Biochemist: The target is a DUF2187 domain-containing protein from Lacticaseibacillus.

Target sequence: MDTQEIALGDKVTVKKNADVPLTFKGTVEKIYVNSALLTIDDFDSEDAVVVDDLKNKTVVNFKHIRKGGKPVTAPKPEEDEKK

Starting antibody Fv, numbered sequentially along each chain: VH: QVQLVQSGAEVKKPGSSVKVSCKASGGTINKYEIGWVRQAPGQGLEWVGSVSPLFGKTNYARKFQGRVTITADKSSNIAYMELTSLRFEDTAVYYCARARQQVVYNPETGEPEADEVWGQGTTVTVSS VL: QSALTQPPSASGSPGQSVTISCTGTYNDVGIMKFISWYQQHAGKVPKLMIFEVSYRASGVPDRFSGSKSGNTASLTVSGLQAEDEADYYCSSEDVSDDVMVFGGGTKLTVL

Predicted complex (target, then binder):
């Protein structure tokens, strides 16, 4: 199965599962060892109370994140833009 | 090597303001979080706030809300912290730190990496 | 309002192990996922030692280890050396409120 490196600012999708209480489209705000903090940008209106309780963001394990329909992996180190 | 160089020591009167600069060289502030941490004499570390230049997002500790402004200028690679209405208890060393906004994996070792660079500190003394 | 409590001091003899605790005040186990540990020698800037509970920062020797149980995170320094004498701070991210908090610090003395 092809995978993609996750990056800050990526637009991603998450489907509801045992660990994540709603299906949503989000934006990657921070990347941890095995998970990312996602804003909750687009969701079914029936989930509005859940989203409000989460303060429009949630931490999601990489295994539940899709970018362009593909699973994501942690980013590799890169050199800074200015040397 | 990335370095953070802060502006020099300041002596201020109560009620005035101070603006401390933090310039990165050898690396960028974009895609990083620039945090500000202070330490009063003989005391512990206290988080003041941060800015994420990529997202234009700032966060402030509740204690400083309304008195602190943290900014970043991506083009000059400088972050700033301004603290207003200074009090005697604001006497402290103020540090900036560049923290990764993302943990990455080293492809050779498979280990997660997070690096963090601190400035040398700026002493702010509030005295009448 | 999240807070982290550390003992004010700890001590050990060379070669021993010392554990420093860091406890959340409201039994908020969520903040324990993002515990970091910093070392600060007298007159020096802080240095990141551990992030996300148990991962060592680059260049940190493996005699420094981190763990958590419930609402308490721990830093263990094994094979204690004179150079380990420093102040140690835990910190955490409160993701829901977008803030960071430090513990009060622990002065580690090597006897």
């Amino acid at each position: 199965m092809d995978t993609q490196e996750i990056a800050l600012g990526d637009k991603v999708t998450v489907k509801k599962n045992a660990d994540v209480p709603l299906t949503f489209k989000g934006t990657v705000e921070k990347i941890y060892v095995n998970s990312a903090l996602l804003t909750i940008d687009d969701f079914d209106s029936e989930d509005a109370v859940v989203v409000d309780d989460l303060k429009n963001k949630t931490v999601v394990n990489f295994k539940h994140i899709r970018k362009g329909g593909k699973p994501v992996t942690a980013p590799k180190p890169e050199e800074d833009e200015k040397k | 090597q990335v370095q953070l160089v802060q502006s020099g020591a300041e002596v201020k009167k109560p009620g005035s303001s101070v603006k401390v600069s933090c310039k990165a060289s050898g690396g960028t502030i974009n895609k990083y979080e620039i945090g500000w941490v202070r330490q009063a004499p003989g005391q512990g570390l206290e988080w003041v706030g941060s800015v994420s230049p990529l997202f234009g997002k700032t966060n402030y500790a509740r204690k400083f809300q309304g008195r602190v402004t943290i900014t970043a200028d991506k083009s000059s690679n400088i972050a700033y912290m301004e603290l207003t209405s200074l009090r005697f208890e604001d006497t402290a060393v103020y540090y900036c730190a560049r923290a990764r906004q993302q943990v990455v994996y080293n492809p050779e070792t498979g280990e997660p990496e997070a690096d963090e660079v601190w400035g040398q500190g700026t002493t702010v003394t509030v005295s009448s | 309002q999240s807070a982290l409590t550390q003992p004010p001091s700890a001590s050990g003899s060379p070669g021993q192990s010392v554990t420093i605790s860091c406890t959340g005040t409201y039994n908020d186990v969520g903040i324990m996922k993002f515990i970091s540990w910093y070392q600060q020698h007298a007159g020096k800037v802080p240095k990141l030692m551990i992030f996300e509970v148990s991962y060592r920062a680059s260049g940190v020797p493996d005699r420094f280890s981190g763990s958590k149980s419930g609402n308490t995170a721990s830093l263990t320094v094994s094979g204690l050396q004179a150079e380990d004498e420093a102040d140690y701070y835990c910190s955490s991210e409160d993701v829901s409120d977008d803030v960071m908090v430090f513990g009060g610090g622990t002065k580690l003395t090597v006897l």

Structural biologist: None of these binders has been made or tested, so every structure and outcome is a computed prediction.

Biochemist: What do heavy-chain Q101L, V104Y and P112Y do?

Structural biologist: The design ranks higher and becomes the current lead. In CDR-H3, Leu101 gives up glutamine's hydrogen bond to the target's Glu29 backbone but lies against Lys30 as well as Leu8, keeping its backbone bond to Ile31. Tyr104 covers the same target stretch as valine, Pro75 to Pro77, and Tyr112 takes over proline's contact with Val33. More nonpolar contact may explain the gain, though no replacement can be singled out.

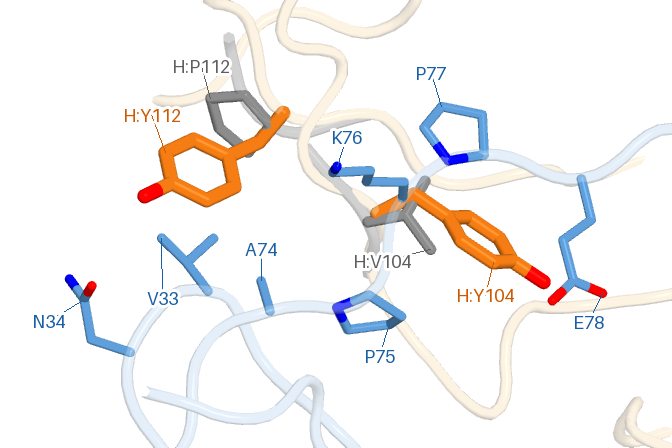
Heavy-chain V104Y and P112Y near target Val33, Asn34 and Ala74 to Glu78, with old side chains gray, new ones orange and target residues blue. Here and below, any dashes link polar atoms that lie close in one sampled model; some don't hold up in repeat predictions, and the text doesn't count them.

Biochemist: How about heavy-chain D115S with light-chain E93D and S96K?

Structural biologist: It ranks about the same, so the current lead stays. Heavy-chain position 115 has no lasting target contact either way. In CDR-L3, the shorter Asp93 preserves the salt bridge to target Lys30 and the hydrogen bond to Tyr32, while Lys96 adds contact with target Lys55.

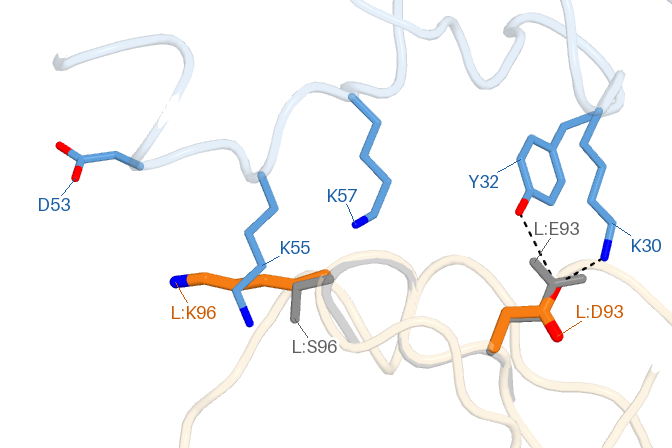
Light-chain E93D and S96K with target Lys30, Tyr32, Asp53, Lys55 and Lys57.

Biochemist: And heavy-chain Q102T with light-chain I31L and S96K?

Structural biologist: Computed binding goes up, and all three carry forward. Heavy-chain Thr102 stays against target Ile31 and trades Leu8 for Pro75. Light-chain Lys96 keeps its backbone bond to target Lys57, touches Lys55 and hydrogen-bonds to the Asp53 backbone. Light-chain position 31 remains off the interface. S96K brought no gain with its earlier partners, so the credit is uncertain.

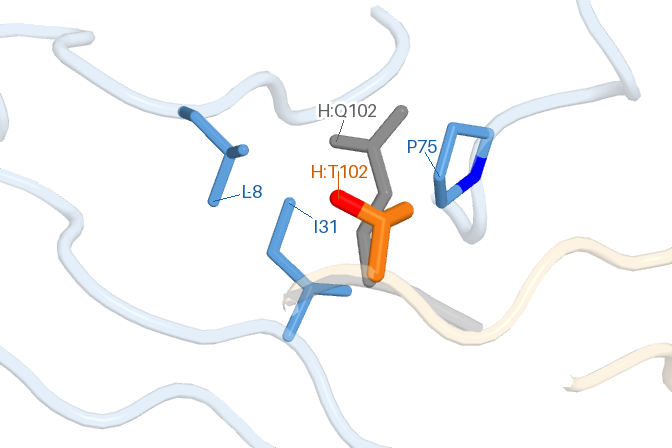
Heavy-chain Q102T with target Leu8, Ile31 and Pro75.

Biochemist: What comes of heavy-chain F55W and R98K with light-chain D98Y?

Structural biologist: The ranking is essentially unchanged, and they are dropped. In CDR-H2, Trp55 exchanges target Gly9 for Leu8 and hydrogen-bonds to the Glu29 backbone. Heavy-chain Lys98 loses the salt bridge to target Asp80, and light-chain Tyr98 swaps its bridge to Lys57 for close contact with Lys57 and Leu37. Gains and losses may cancel.

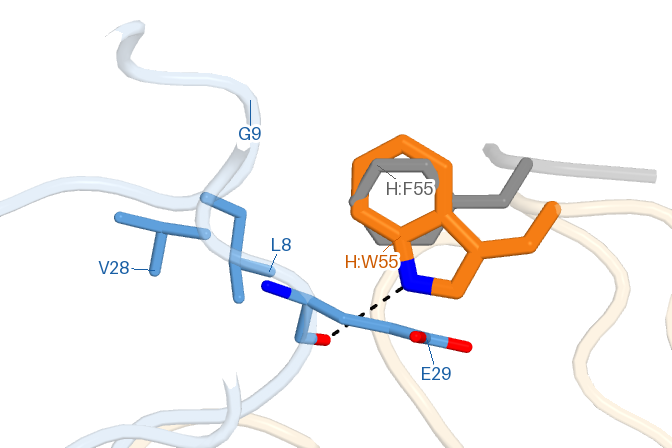
Heavy-chain F55W with target Leu8, Gly9, Val28 and Glu29.

Biochemist: What about heavy-chain Y104F with light-chain F34I and E52H?

Structural biologist: That is a far poorer predicted binder than the current lead. Heavy-chain Phe104 keeps target Pro75 to Pro77 but loses Glu78. The smaller light-chain Ile34 no longer reaches target Val59. His52, in CDR-L2, retains Tyr32 but loses both the Val33 contact and the hydrogen bond to its backbone. Any of these losses could contribute.

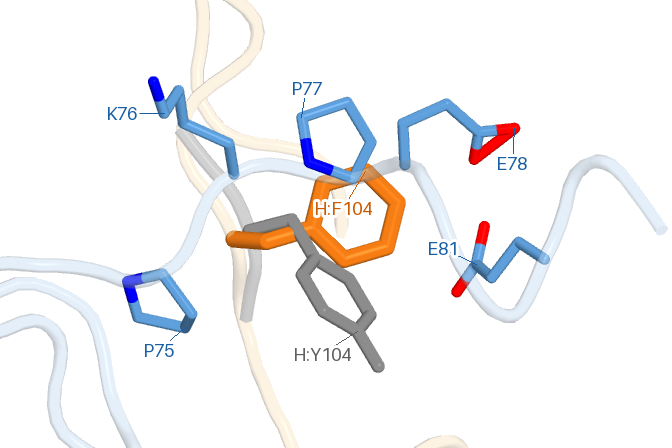
Heavy-chain Y104F with target Pro75 to Glu78 and Glu81.

Biochemist: And heavy-chain Y105H with light-chain F51M and D97S?

Structural biologist: The design ranks lower and is set aside. Heavy-chain His105 loses the backbone pairing with target Pro75, and neighbouring CDR-H3 contacts fade, suggesting that the loop shifts. Light-chain Ser97 has no charge to pair with target Lys55, and framework Met51 loses a marginal contact with Val33.

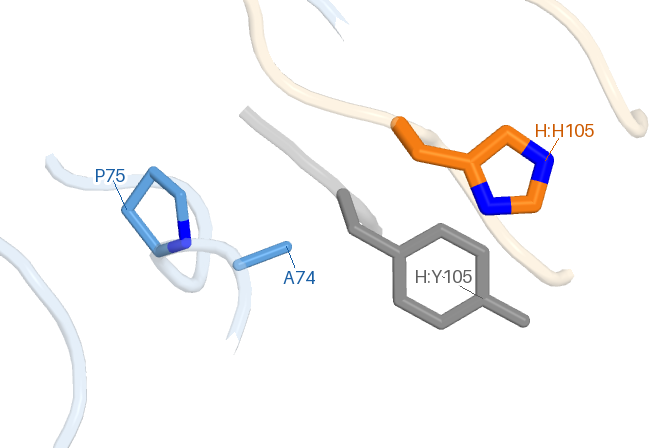
Heavy-chain Y105H with target Ala74 and Pro75.

Biochemist: What does heavy-chain P107D do alone?

Structural biologist: Computed binding holds level, so proline stays. Aspartate keeps the contact with target Lys76 and adds a salt bridge, while heavy-chain Arg98 loses its bridge to Asp80. The exchange may be even, or exposed charge pairs may be worth little in water.

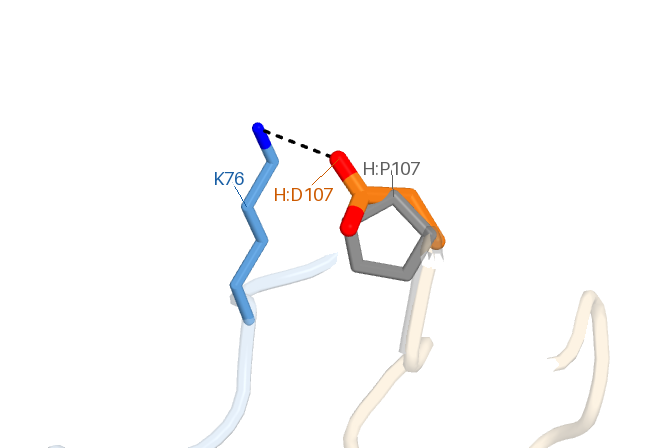
Heavy-chain P107D with target Lys76.

Biochemist: And light-chain K33D?

Structural biologist: It ranks much like the current lead and is not kept. Neither side chain at this CDR-L1 position engages the target consistently, probably why reversing the charge matters so little.

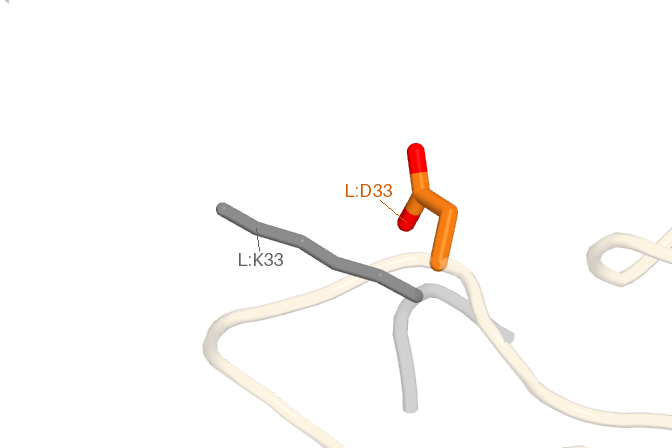
Light-chain K33D, with no target residue close enough to draw.

Biochemist: How does heavy-chain R100S fare?

Structural biologist: It is a better predicted binder and becomes the current lead. Both residues only graze target Lys30, and the bridge from heavy-chain Arg98 to target Asp80 disappears, so the contacts don't explain the gain. Removing a bulky positive group near a lysine might ease repulsion.

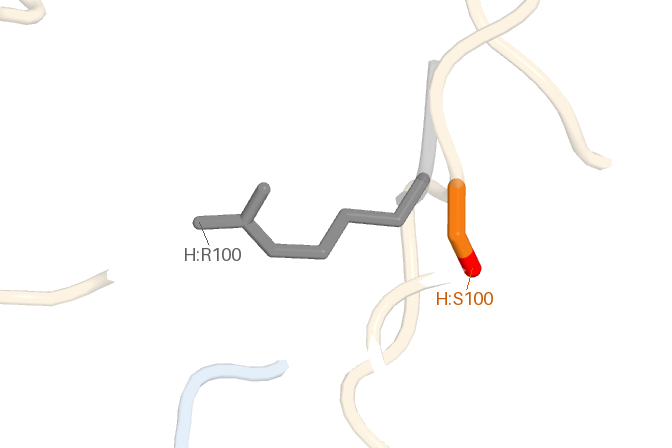
Heavy-chain R100S, with no target residue close enough to draw.

Biochemist: What about heavy-chain L101V, T102N and N106V?

Structural biologist: Computed binding goes down sharply, and the current lead stands. Val101 keeps leucine's partners, and Val106 still meets target Pro77. The polar Asn102 retains target Ile31 but loses Pro75. That seems little for such a drop; a poorer fit or altered loop shape may contribute.

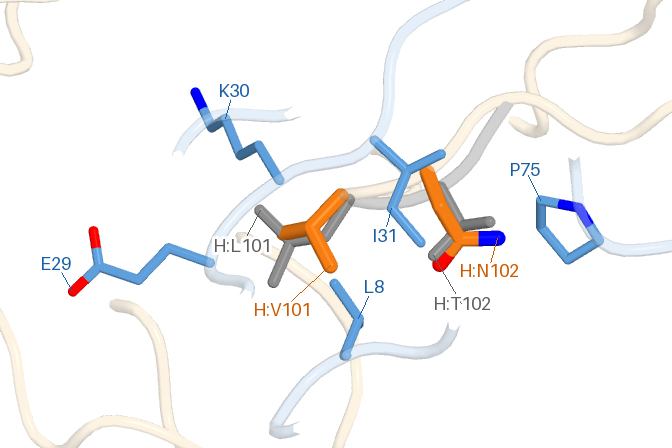
Heavy-chain L101V and T102N with target Leu8, Glu29 to Ile31 and Pro75.

Biochemist: And heavy-chain L54Y and V103L with light-chain K96S?

Structural biologist: It ranks far worse, so none is kept. Heavy-chain Leu103 holds the backbone bond to target Ile31 and still touches Tyr32, but loses valine's close fit against Ile31 and Val33. Heavy-chain Tyr105 also loses its backbone bond to target Pro75. Heavy-chain Tyr54 merely brushes target Leu8, where leucine sat firmly, and light-chain Ser96 gives up Asp53 and Lys55.

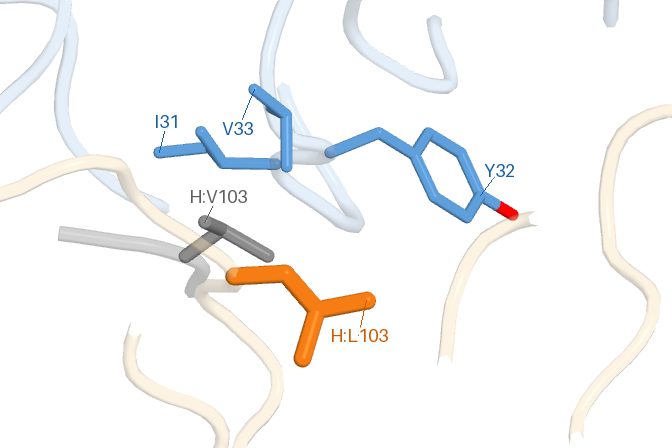
Heavy-chain V103L with target Ile31, Tyr32 and Val33.

Biochemist: What happens with heavy-chain Y104V, restoring the starting residue?

Structural biologist: The ranking hardly moves, and tyrosine stays. Valine covers the same target residues, Pro75 to Pro77, while contacts appear elsewhere with the target's tail. The ring seems dispensable, hinting that the first design's gain came from Q101L, P112Y or both.

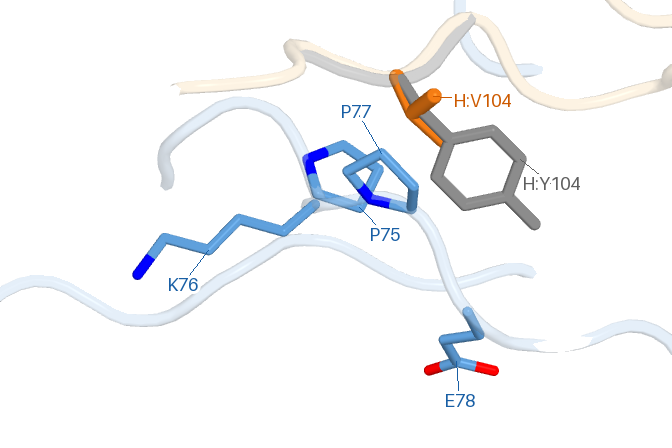
Heavy-chain Y104V with target Pro75 to Glu78.

Biochemist: How about heavy-chain G27R and V103L with light-chain V95Y?

Structural biologist: This is a much poorer predicted binder and is discarded. Arg27, in CDR-H1, newly reaches target Asp80 and Glu81, and light-chain Tyr95 keeps Leu37 and Val59 while adding a backbone bond to Lys57. But heavy-chain Leu103 again loses the fit against target Ile31 and Val33. Both V103L designs fall steeply, suggesting that the site suits compact valine, although neither isolates it.

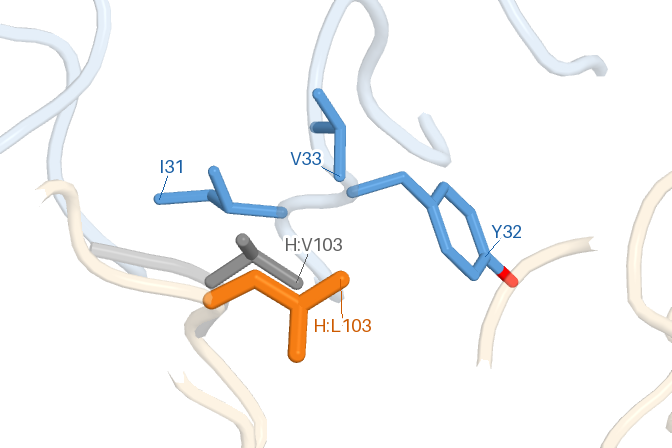
Heavy-chain V103L with target Ile31, Tyr32 and Val33.

Biochemist: And light-chain K33M, E52V and V95M?

Structural biologist: The design ranks far lower, leaving the current lead in place. Position 33 still makes no lasting contact. Met95 keeps target Leu37 and Val59 and gains a backbone bond to Lys57 as light-chain Lys96 loses its own. Val52 is the likeliest cause: it scarcely reaches target Tyr32 and Val33, and its side chain cannot hydrogen-bond.

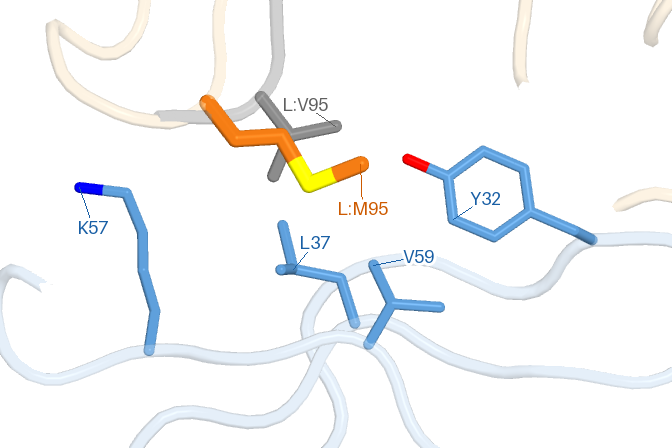
Light-chain V95M with target Tyr32, Leu37, Lys57 and Val59.

Biochemist: What do heavy-chain L101I and light-chain E52F and E93D give?

Structural biologist: Computed binding goes down, and they are not adopted. Heavy-chain Ile101 keeps leucine's contacts. Light-chain Phe52 lies against target Tyr32 and Val33 but lacks the hydrogen bond to the Val33 backbone, like every replacement tried there. Light-chain Asp93 keeps its bridge to target Lys30 but this time misses the bond to Tyr32. Those missing bonds plausibly contribute.

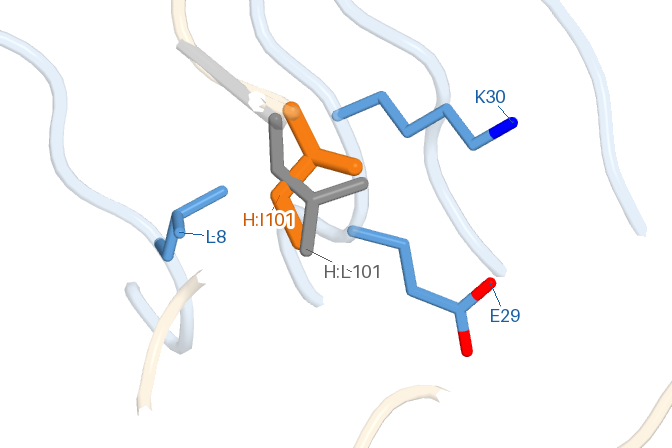
Heavy-chain L101I with target Leu8, Glu29 and Lys30.

Biochemist: Which design is best overall?

Structural biologist: The one that adds R100S. It carries heavy-chain R100S, Q101L, Q102T, V104Y and P112Y with light-chain I31L and S96K, and ranks far higher than the start, with a confidently predicted interface.

Its sequence: VH: QVQLVQSGAEVKKPGSSVKVSCKASGGTINKYEIGWVRQAPGQGLEWVGSVSPLFGKTNYARKFQGRVTITADKSSNIAYMELTSLRFEDTAVYYCARASLTVYYNPETGEYEADEVWGQGTTVTVSS VL: QSALTQPPSASGSPGQSVTISCTGTYNDVGLMKFISWYQQHAGKVPKLMIFEVSYRASGVPDRFSGSKSGNTASLTVSGLQAEDEADYYCSSEDVKDDVMVFGGGTKLTVL

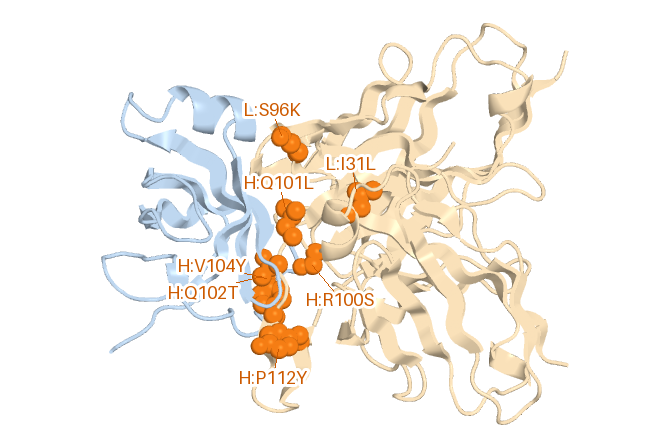
The final complex, with the target pale blue, the binder pale orange and side chains that differ from the start as orange spheres.

Biochemist: What does this target want from a binder?

Structural biologist: The predictions favor CDR-H3 pairing its backbone with target Ile31 and Pro75, with nonpolar side chains around Leu8, Ile31 and Val33. On the heavy chain, that means leucine at 101, threonine at 102, compact valine at 103, tyrosine at 105 and 112, and small, uncharged serine at 100. Position 104 accepts valine or tyrosine.

On the light chain, they favor Glu52 hydrogen-bonding to the target's Val33 backbone, aromatic Phe34 against Tyr32 and Val59, and acidic residues at 93, 97 and 98 facing Lys30, Lys55 and Lys57, with Lys96 reaching the Asp53 backbone.

Above all, they argue against enlarging heavy-chain Val103 or replacing light-chain Glu52, though both lessons come from combined replacements. Extra contacts with target Lys76 or the tail bring no evident predicted gain.